An arginine in the middle of a basic, helical face marked this site on a DUF4890 domain-containing protein from Bacteroidota. More arginines and lysines surrounded it, and threonines and small hydrophobic residues lay alongside. The binder was a nanobody, numbered here sequentially along its chain.

Target sequence: MKKLIILGAFILTAGLVSAQTQTKKVNQRQKNQTERITKGVKSGELTKKETKNLARQQRDIRRTKRAAKSDGKVTKKERAVIHSKQNAASRNIKRKKNNDRSRN

Starting nanobody: QVKLEESGGGLVQAGGSLRLSCAASERPDDFYGMAWFRQAPGAEREFVAVIWWSDGDTYYADSVKGRFTISRDNAKVTVYLQMNNLKREDTAVYFCAVLPGFYPYDDLEEYDYWGQGTQVTVSS

The predicted pose of the binder on its target:
């Protein structure tokens, strides 16, 4: 990593930074979904049980991301897997917040 | 790799005070705050207090409200627990942990990073 950037420091400080930037959209979605869950908890739209269910999905996403980052590179396939899990979590958040008001 | 190190435990008489500290070696990914848990002999580990890092908001277990204060040093990834008016039932190993999301804050299974614990013993 560090020696590969002699040609131009602006190009290849990428080793550790590249792993972080390769999950930039994943990270933004994690933040957004955490905020949606938080709002649902504070508003009462989510029960304690539903919050635990949603949190388990977020935990799986968080741990999947950590595993993908463990060797310093996050592949396109690994990002796709994480985004697929985030898509499922997004649908579950929506369902639980709406369902909460009529079926708790 | 994140390491959490608690300090400040010890033996204290009932009615006394202790201040626990917990320092993280670095700020991990998915960091939303820090929390204290405790485990008394023969009991399950239980939630004590949490501080959210973004706004400094706090929440306490009912058993410690008014006696314990959680606080933080923003510049260091360090959390504190000031324990006043200690009682025998506060005797436990105290653990700090990194909060990985806003909610739930009191569920052990959500936490990935734990300290090794520090013993607090309250004698009568």
């Amino acid at each position: 990593m560090k020696k590969l950037i002699i040609l131009g420091a602006f190009i290849l400080t990428a080793g550790l930074v590249s792993a972080q930037t390769q999950t930039k959209k994943v990270n933004q979605r994690q933040k957004n979904q955490t905020e949606r869950i938080t709002k649902g908890v504070k508003s009462g739209e989510l029960t304690k049980k539903e919050t635990k269910n949603l949190a388990r999905q977020q935990r799986d996403i968080r741990r999947t991301k950590r595993a993908a980052k463990s060797d310093g590179k996050v592949t396109k396939k690994e990002r796709a897997v994480i985004h697929s899990k985030q898509n499922a979590a997004s649908r579950n958040i929506k369902r639980k917040k709406n369902n909460d008001r009529s079926r708790n | 790799q994140v390491k959490l190190e608690e300090s400040g435990g010890g033996l204290v008489q009932a009615g006394g005070s202790l201040r626990l500290s917990c320092a993280a070696s670095e700020r991990p990914d998915d960091f939303y705050g820090m929390a204290w848990f405790r485990q008394a002999p023969g009991a399950e580990r239980e939630f004590v207090a949490v501080i959210w890092w973004s706004d400094g908001d706090t929440y306490y277990a009912d058993s410690v409200k008014g006696r314990f204060t959680i606080s933080r040093d923003n510049a260091k990834v360090t959390v504190y627990l000031q324990m006043n008016n200690l009682k025998r039932e506060d005797t436990a190993v105290y653990f700090c942990a990194v909060l990985p999301g806003f909610y739930p804050y009191d569920d052990l299974e959500e936490y990935d990073y734990w300290g090794q614990g520090t013993q607090v013993t309250v004698s009568s």

Every structure and verdict here came from prediction, and no affinity was measured.

The central arginine was the target's R62. The starting binder's D30 and P100 lay against it, and the acids E109, E110 and D112 of CDR3 shared salt bridges with the target's R59, R62, R63 and R66. Binder D29 paired with target K69, while binder Y32, F102 and Y103 rested on target T34, T38 and T51, respectively. This nanobody was the first reference, the best design so far, on which each new one was built and against which it was judged.

In the first design, Y103F and E109D appeared to impair predicted binding. Y103 lost the hydroxyl from the ring that had rested on the target's T51, and the acid bridging to R59 became one carbon shorter. These conservative replacements gave no reliable model of the complex, so I could not tell which mattered.

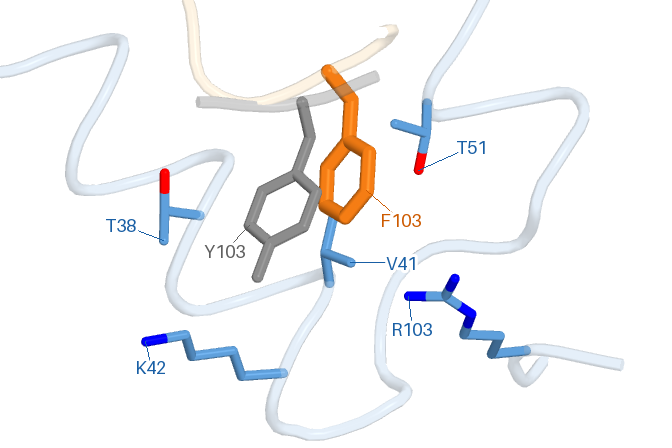
Y103F near target T38, V41, K42 and T51, with the old side chain gray, the new one orange and target residues blue. The close-ups each come from a single predicted structure, whose polar contacts are dashed; the description keeps to bonds found in a majority of the models.

With Y103L, P104L and E110W, the modelled complex seemed more loosely bound. P104 had only grazed the target's A55, but E110 had formed salt bridges with R59 and R62, which tryptophan cannot do. Lost charge was a plausible cause, though the binder's placement was too uncertain to confirm it.

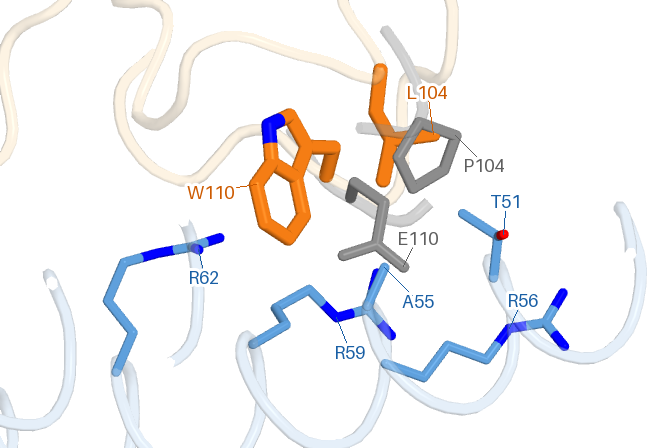
E110W and P104L near target T51, A55, R59 and R62.

When introduced together, Y103T and D112S weakened predicted binding. Serine kept no steady contact where D112 had bridged three target arginines, and threonine only brushed A55 and R62. The nanobody shifted, its F102 moving from the target's T38 to I37 and T51 and its D55 finding K42. Those gains apparently did not cover the losses.

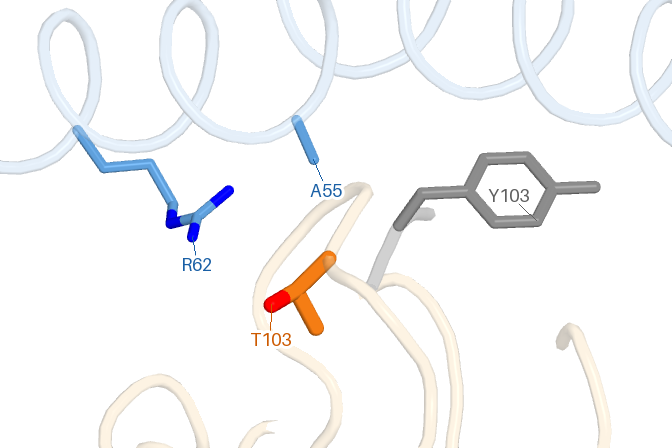
Y103T near target A55 and R62, with the old binder laid onto the new pose.

Once the binder acquired Y32L and D112Q, the complex was predicted to be much less stable. Leucine replaced the CDR1 ring that had lain on the target's T34, and glutamine offered hydrogen bonding but no charge to R62, R63 and R66. No dependable pose emerged, but I suspected that this cluster needed a real anion.

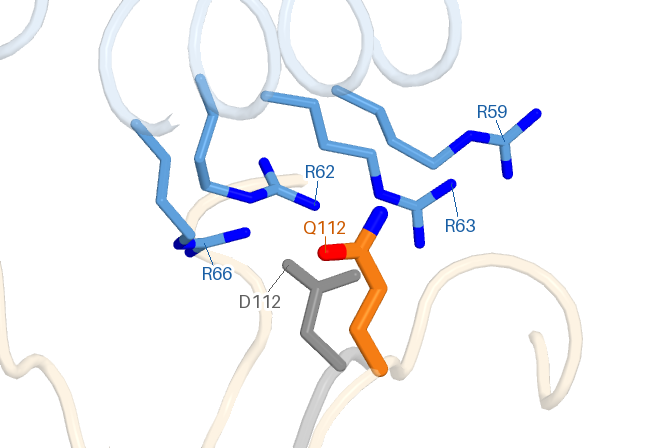
D112Q laid onto the reference pose, near target R59, R62, R63 and R66.

With S54R, P100L and Y103F, the binder's computed hold loosened. S54 in CDR2 had made no steady contact, whereas P100 had touched the target's R62 and Y103 its T51. The model was too uncertain to read. An extra arginine might have been unwelcome near so basic a target, but this was also a second setback involving Y103F.

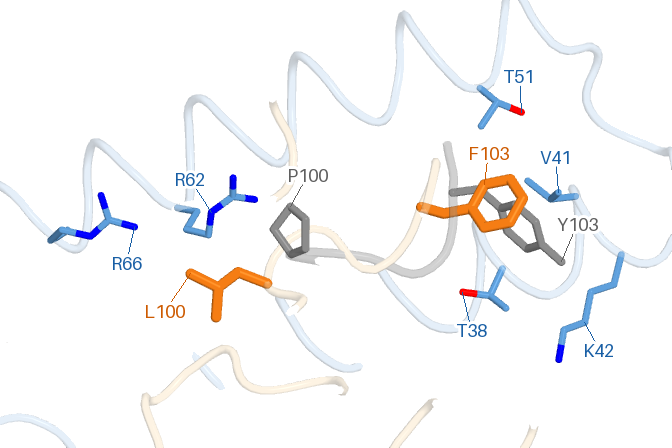
Y103F and P100L near target T38, T51, R62 and R66.

Introducing D29S and D112W lowered predicted binding sharply. These replacements removed the acid paired with the target's K69 and the acid shared by R62, R63 and R66. The complex could not be modelled with confidence, perhaps because two electrostatic anchors had gone at once. The starting nanobody remained the reference.

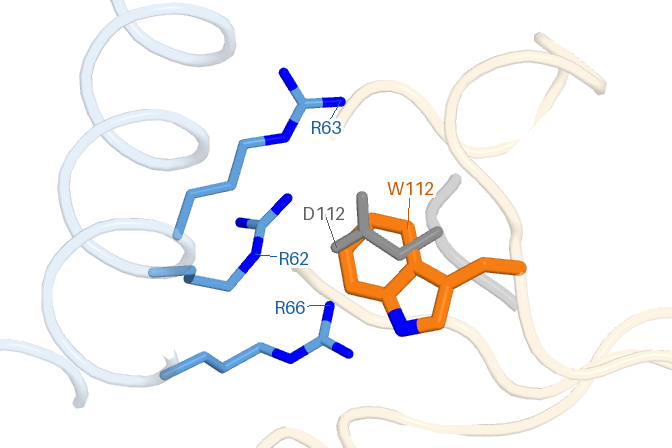
D112W near target R62, R63 and R66.

P100L and F102S appeared to improve predicted binding greatly. Leucine lay against the target's R62 as proline had, and serine formed a hydrogen bond to T38 where phenylalanine had simply leaned on it. A small hydroxyl may have suited that threonine better than a bulky ring, although neither replacement was tested alone. The binder's E109 and E110 lost backbone hydrogen bonds to R59 and R62, so the contacts did not fully explain the size of the gain. This design became the reference.

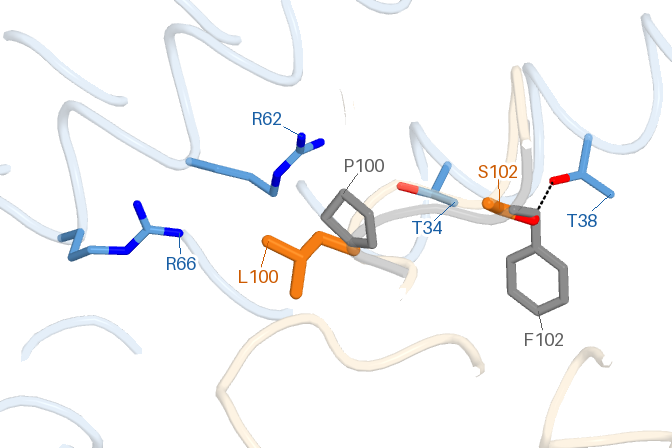
F102S and P100L near target T34, T38, R62 and R66.

With D30Q, L100T and E109D, the modelled complex seemed more tightly bound. The binder's new Q30 settled against the target's own Q30, giving up the contact with R62 and the salt bridge to K65 that aspartate had made in the reference. T100 scarcely reached R62. D109 lay against R59 without a salt bridge, and its backbone hydrogen bond went to R62 instead of R63.

The gain may have arisen elsewhere, since binder D29 picked up target K65, and D55 and D57 in CDR2 both paired with K42. Against that, binder E110 lost its bridge to R62 and D112 its bridge to R63. All three replacements were carried forward.

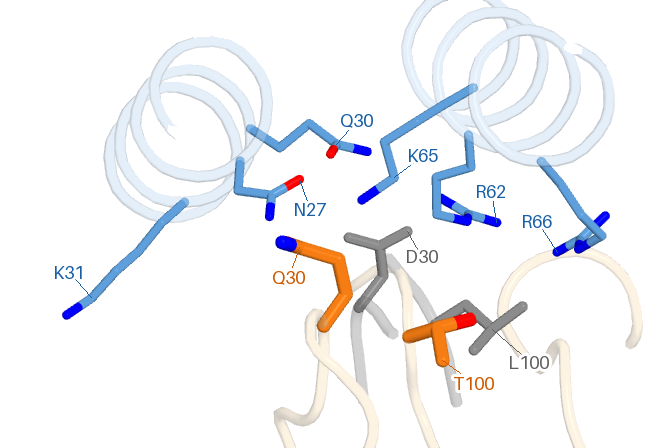
D30Q and L100T near target Q30, R62, K65 and R66.

Placed in this new reference, D29G and D109P badly impaired predicted binding. D29 had bridged the target's K65 and K69 and hydrogen-bonded to Q20, and glycine kept none of this. Proline still touched R59 but lost the backbone hydrogen bond to R62, possibly by constraining the loop. Binder E110 regained R62, while D57 let go of K42. The reference stood.

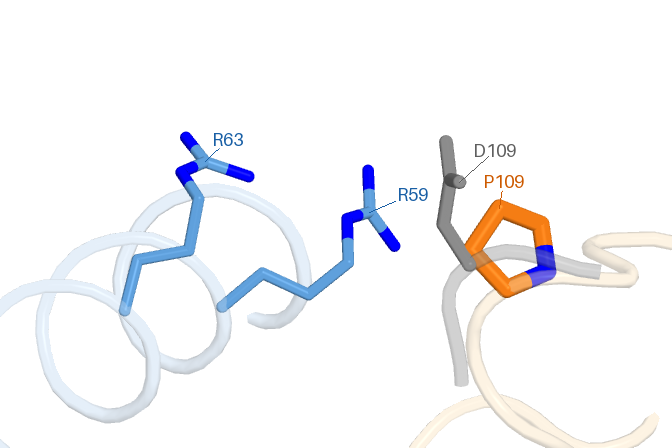
D109P near target R59 and R63.

After the binder took on P104D and D109W, the complex was expected to be far less stable. P104 had sat lightly beside the target's T51, K52 and A55, and D109 against R59. There was no trustworthy pose to inspect. Proline may have helped to shape CDR3, or tryptophan may have been too large for its place.

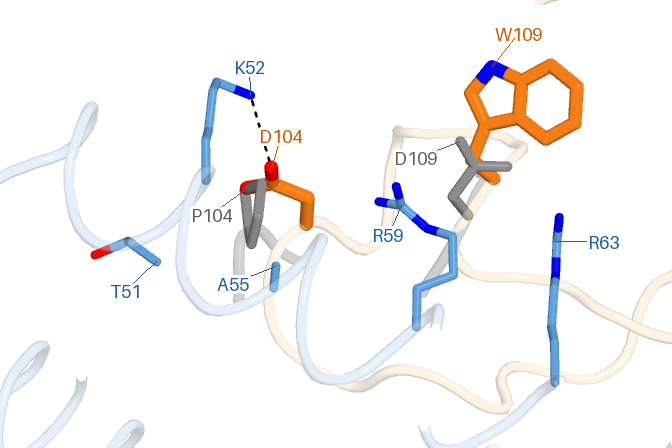
D109W and P104D near target T51, K52, A55 and R59.

With Y59R and G101D, the predicted hold loosened a great deal. The binder's Y59 had been at the edge of the target's K42, and G101 had just reached T34 and R62. With no credible pose, I could only infer that arginine repelled the lysine or that the loop had no room for a side chain at 101. Adding an acid near R62 was evidently no guarantee.

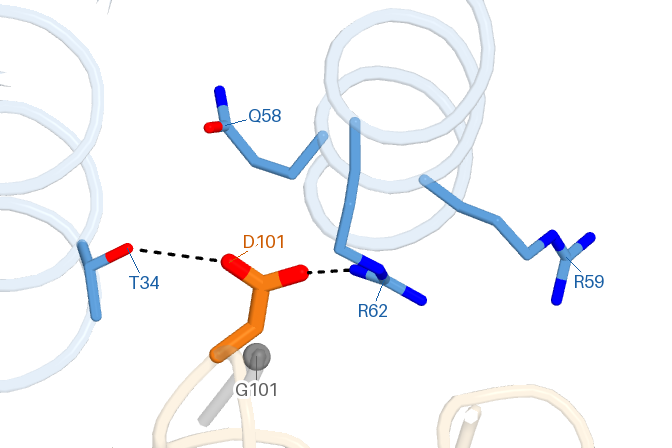
G101D near target T34, Q58, R59 and R62.

Introducing S102F and E110D reduced predicted binding steeply. S102 by then made only light contact with the target's T34, I37 and T38, and E110 bridged to R59. The model did not settle on a convincing arrangement. Restoring phenylalanine fitted the idea that bulk was unfavorable at 102, but the shorter acid might equally have fallen short of R59.

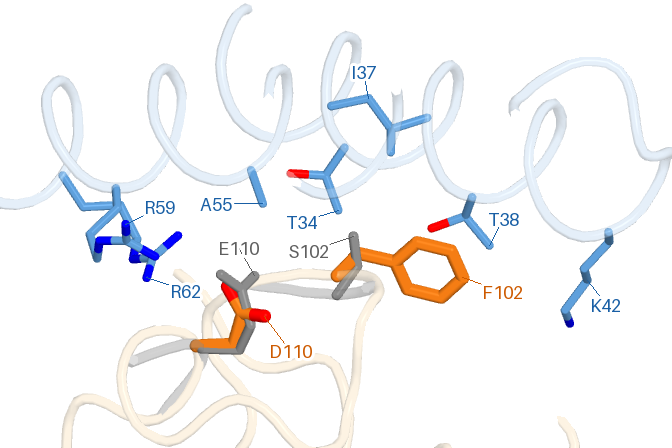
S102F and E110D laid onto the reference pose, near target T34, I37, T38 and R59.

Y32S and S102H appeared to damage predicted binding severely. Serine hardly reached the target's T34, which tyrosine had covered. Histidine touched T34, I37 and A55 more fully than S102 had touched anything, and binder D112 came to lie against R66. The added contact did not rescue the design, suggesting that the ring at 32, a small residue at 102, or both were more valuable.

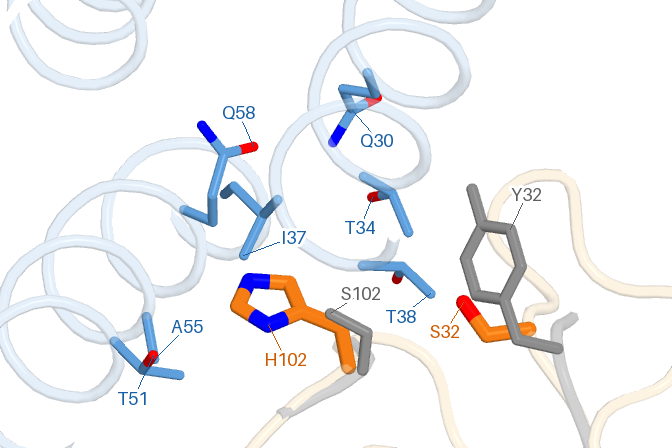
S102H and Y32S near target T34, I37, T38 and A55.

With D55Y and Y103S, the computed complex seemed far more loosely bound. In the reference, D55 paired with the target's K42, and Y103 lay across T38 and V41. The replacements removed both the charge and the ring serving this end of the site, which might explain why the binder found no well-defined position.

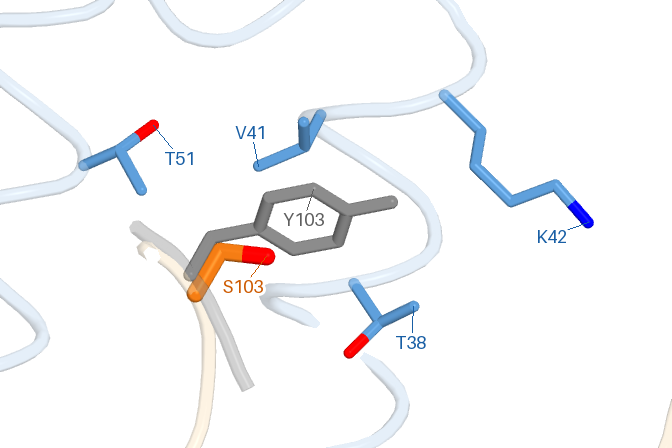
Y103S near target T38, V41, K42 and T51.

When introduced into the binder, Q30E and D109L improved predicted binding. Glutamate kept the contact with the target's Q30, added a hydrogen bond to it, reached R62 and formed salt bridges with K65 and R66. It seemed to combine glutamine's length with the original aspartate's charge, though its share of the gain was not isolated.

Leucine preserved both the contact with R59 and the backbone hydrogen bond to R62, so position 109 apparently did not need an acid. Binder T100 also closed on R62, D112 lay against R66, and Y113 hydrogen-bonded to R66. This design became the reference.

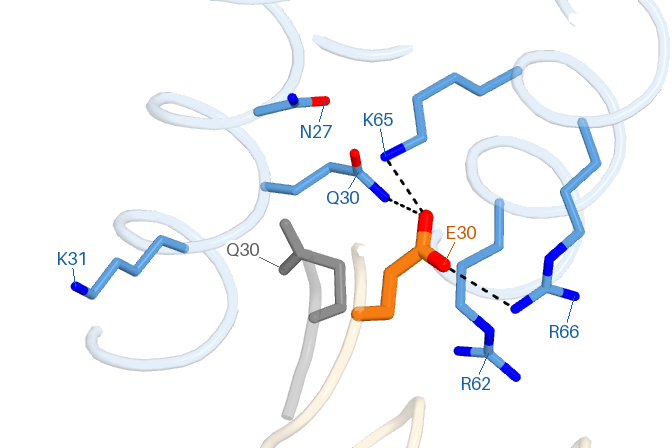
Binder Q30E near target Q30, R62, K65 and R66.

Given D55L and Y103R, the binder was predicted to form a much less stable complex. Leucine made no steady contact in place of the salt bridge to the target's K42, and arginine only skimmed T38, T51 and A55 where tyrosine had covered T38 and V41. The pose shifted, separating binder D57 from K42 and P104 from K52, and breaking the backbone hydrogen bond from L109 to R62. Losing an acid while adding a base probably suited this positive surface poorly.

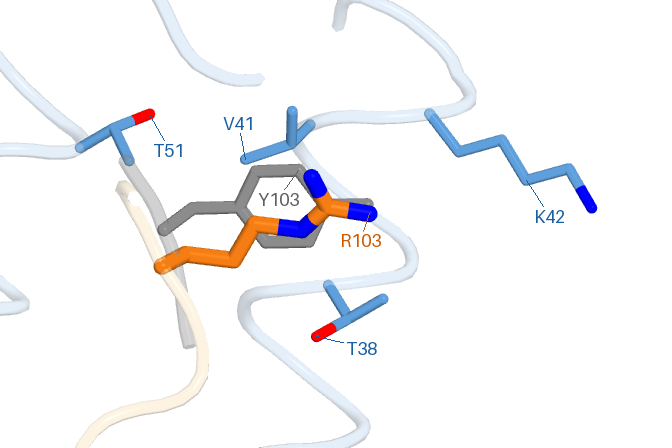
Y103R near target T38, V41, K42 and T51.

The best design overall was therefore the one made by Q30E and D109L. It differed from the start by D30E, P100T, F102S and E109L, had a confidently modelled interface, and was predicted to bind far better.

Final nanobody: QVKLEESGGGLVQAGGSLRLSCAASERPDEFYGMAWFRQAPGAEREFVAVIWWSDGDTYYADSVKGRFTISRDNAKVTVYLQMNNLKREDTAVYFCAVLTGSYPYDDLLEYDYWGQGTQVTVSS

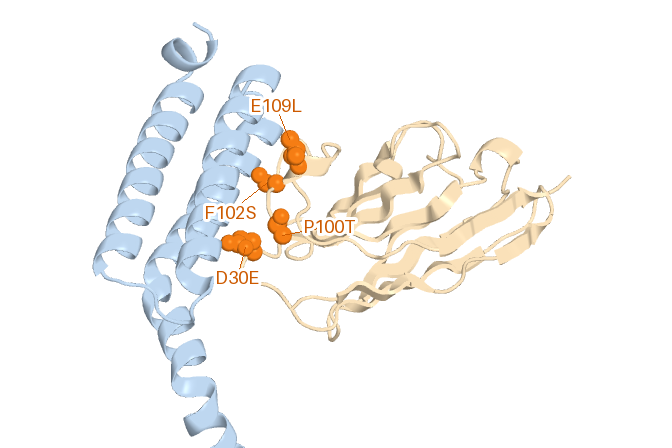
The whole final complex, with the target pale blue, the binder pale orange and side chains that differ from the start as orange spheres.

The predictions favored a binder that met this target's basic residues with well-placed acids: D29 for K65 and K69, E30 for K65 and R66, D55 and D57 for K42, E110 for R59, and D112 for R62 and R66. Along the less charged stretch they favored tyrosines, Y32 on the target's T34 and Y103 on T38 and V41, with a small serine at binder position 102. Threonine at 100 and leucine at 109 sufficed against R62 and R59, with G101 and P104 retained in the loop.

The predictions argued against neutralizing the acids at 29, 55, 110 or 112, replacing either tyrosine, adding arginines, putting a ring at 102, or using proline or tryptophan at 109. Because every design combined replacements, these preferences remained inferences about the individual positions.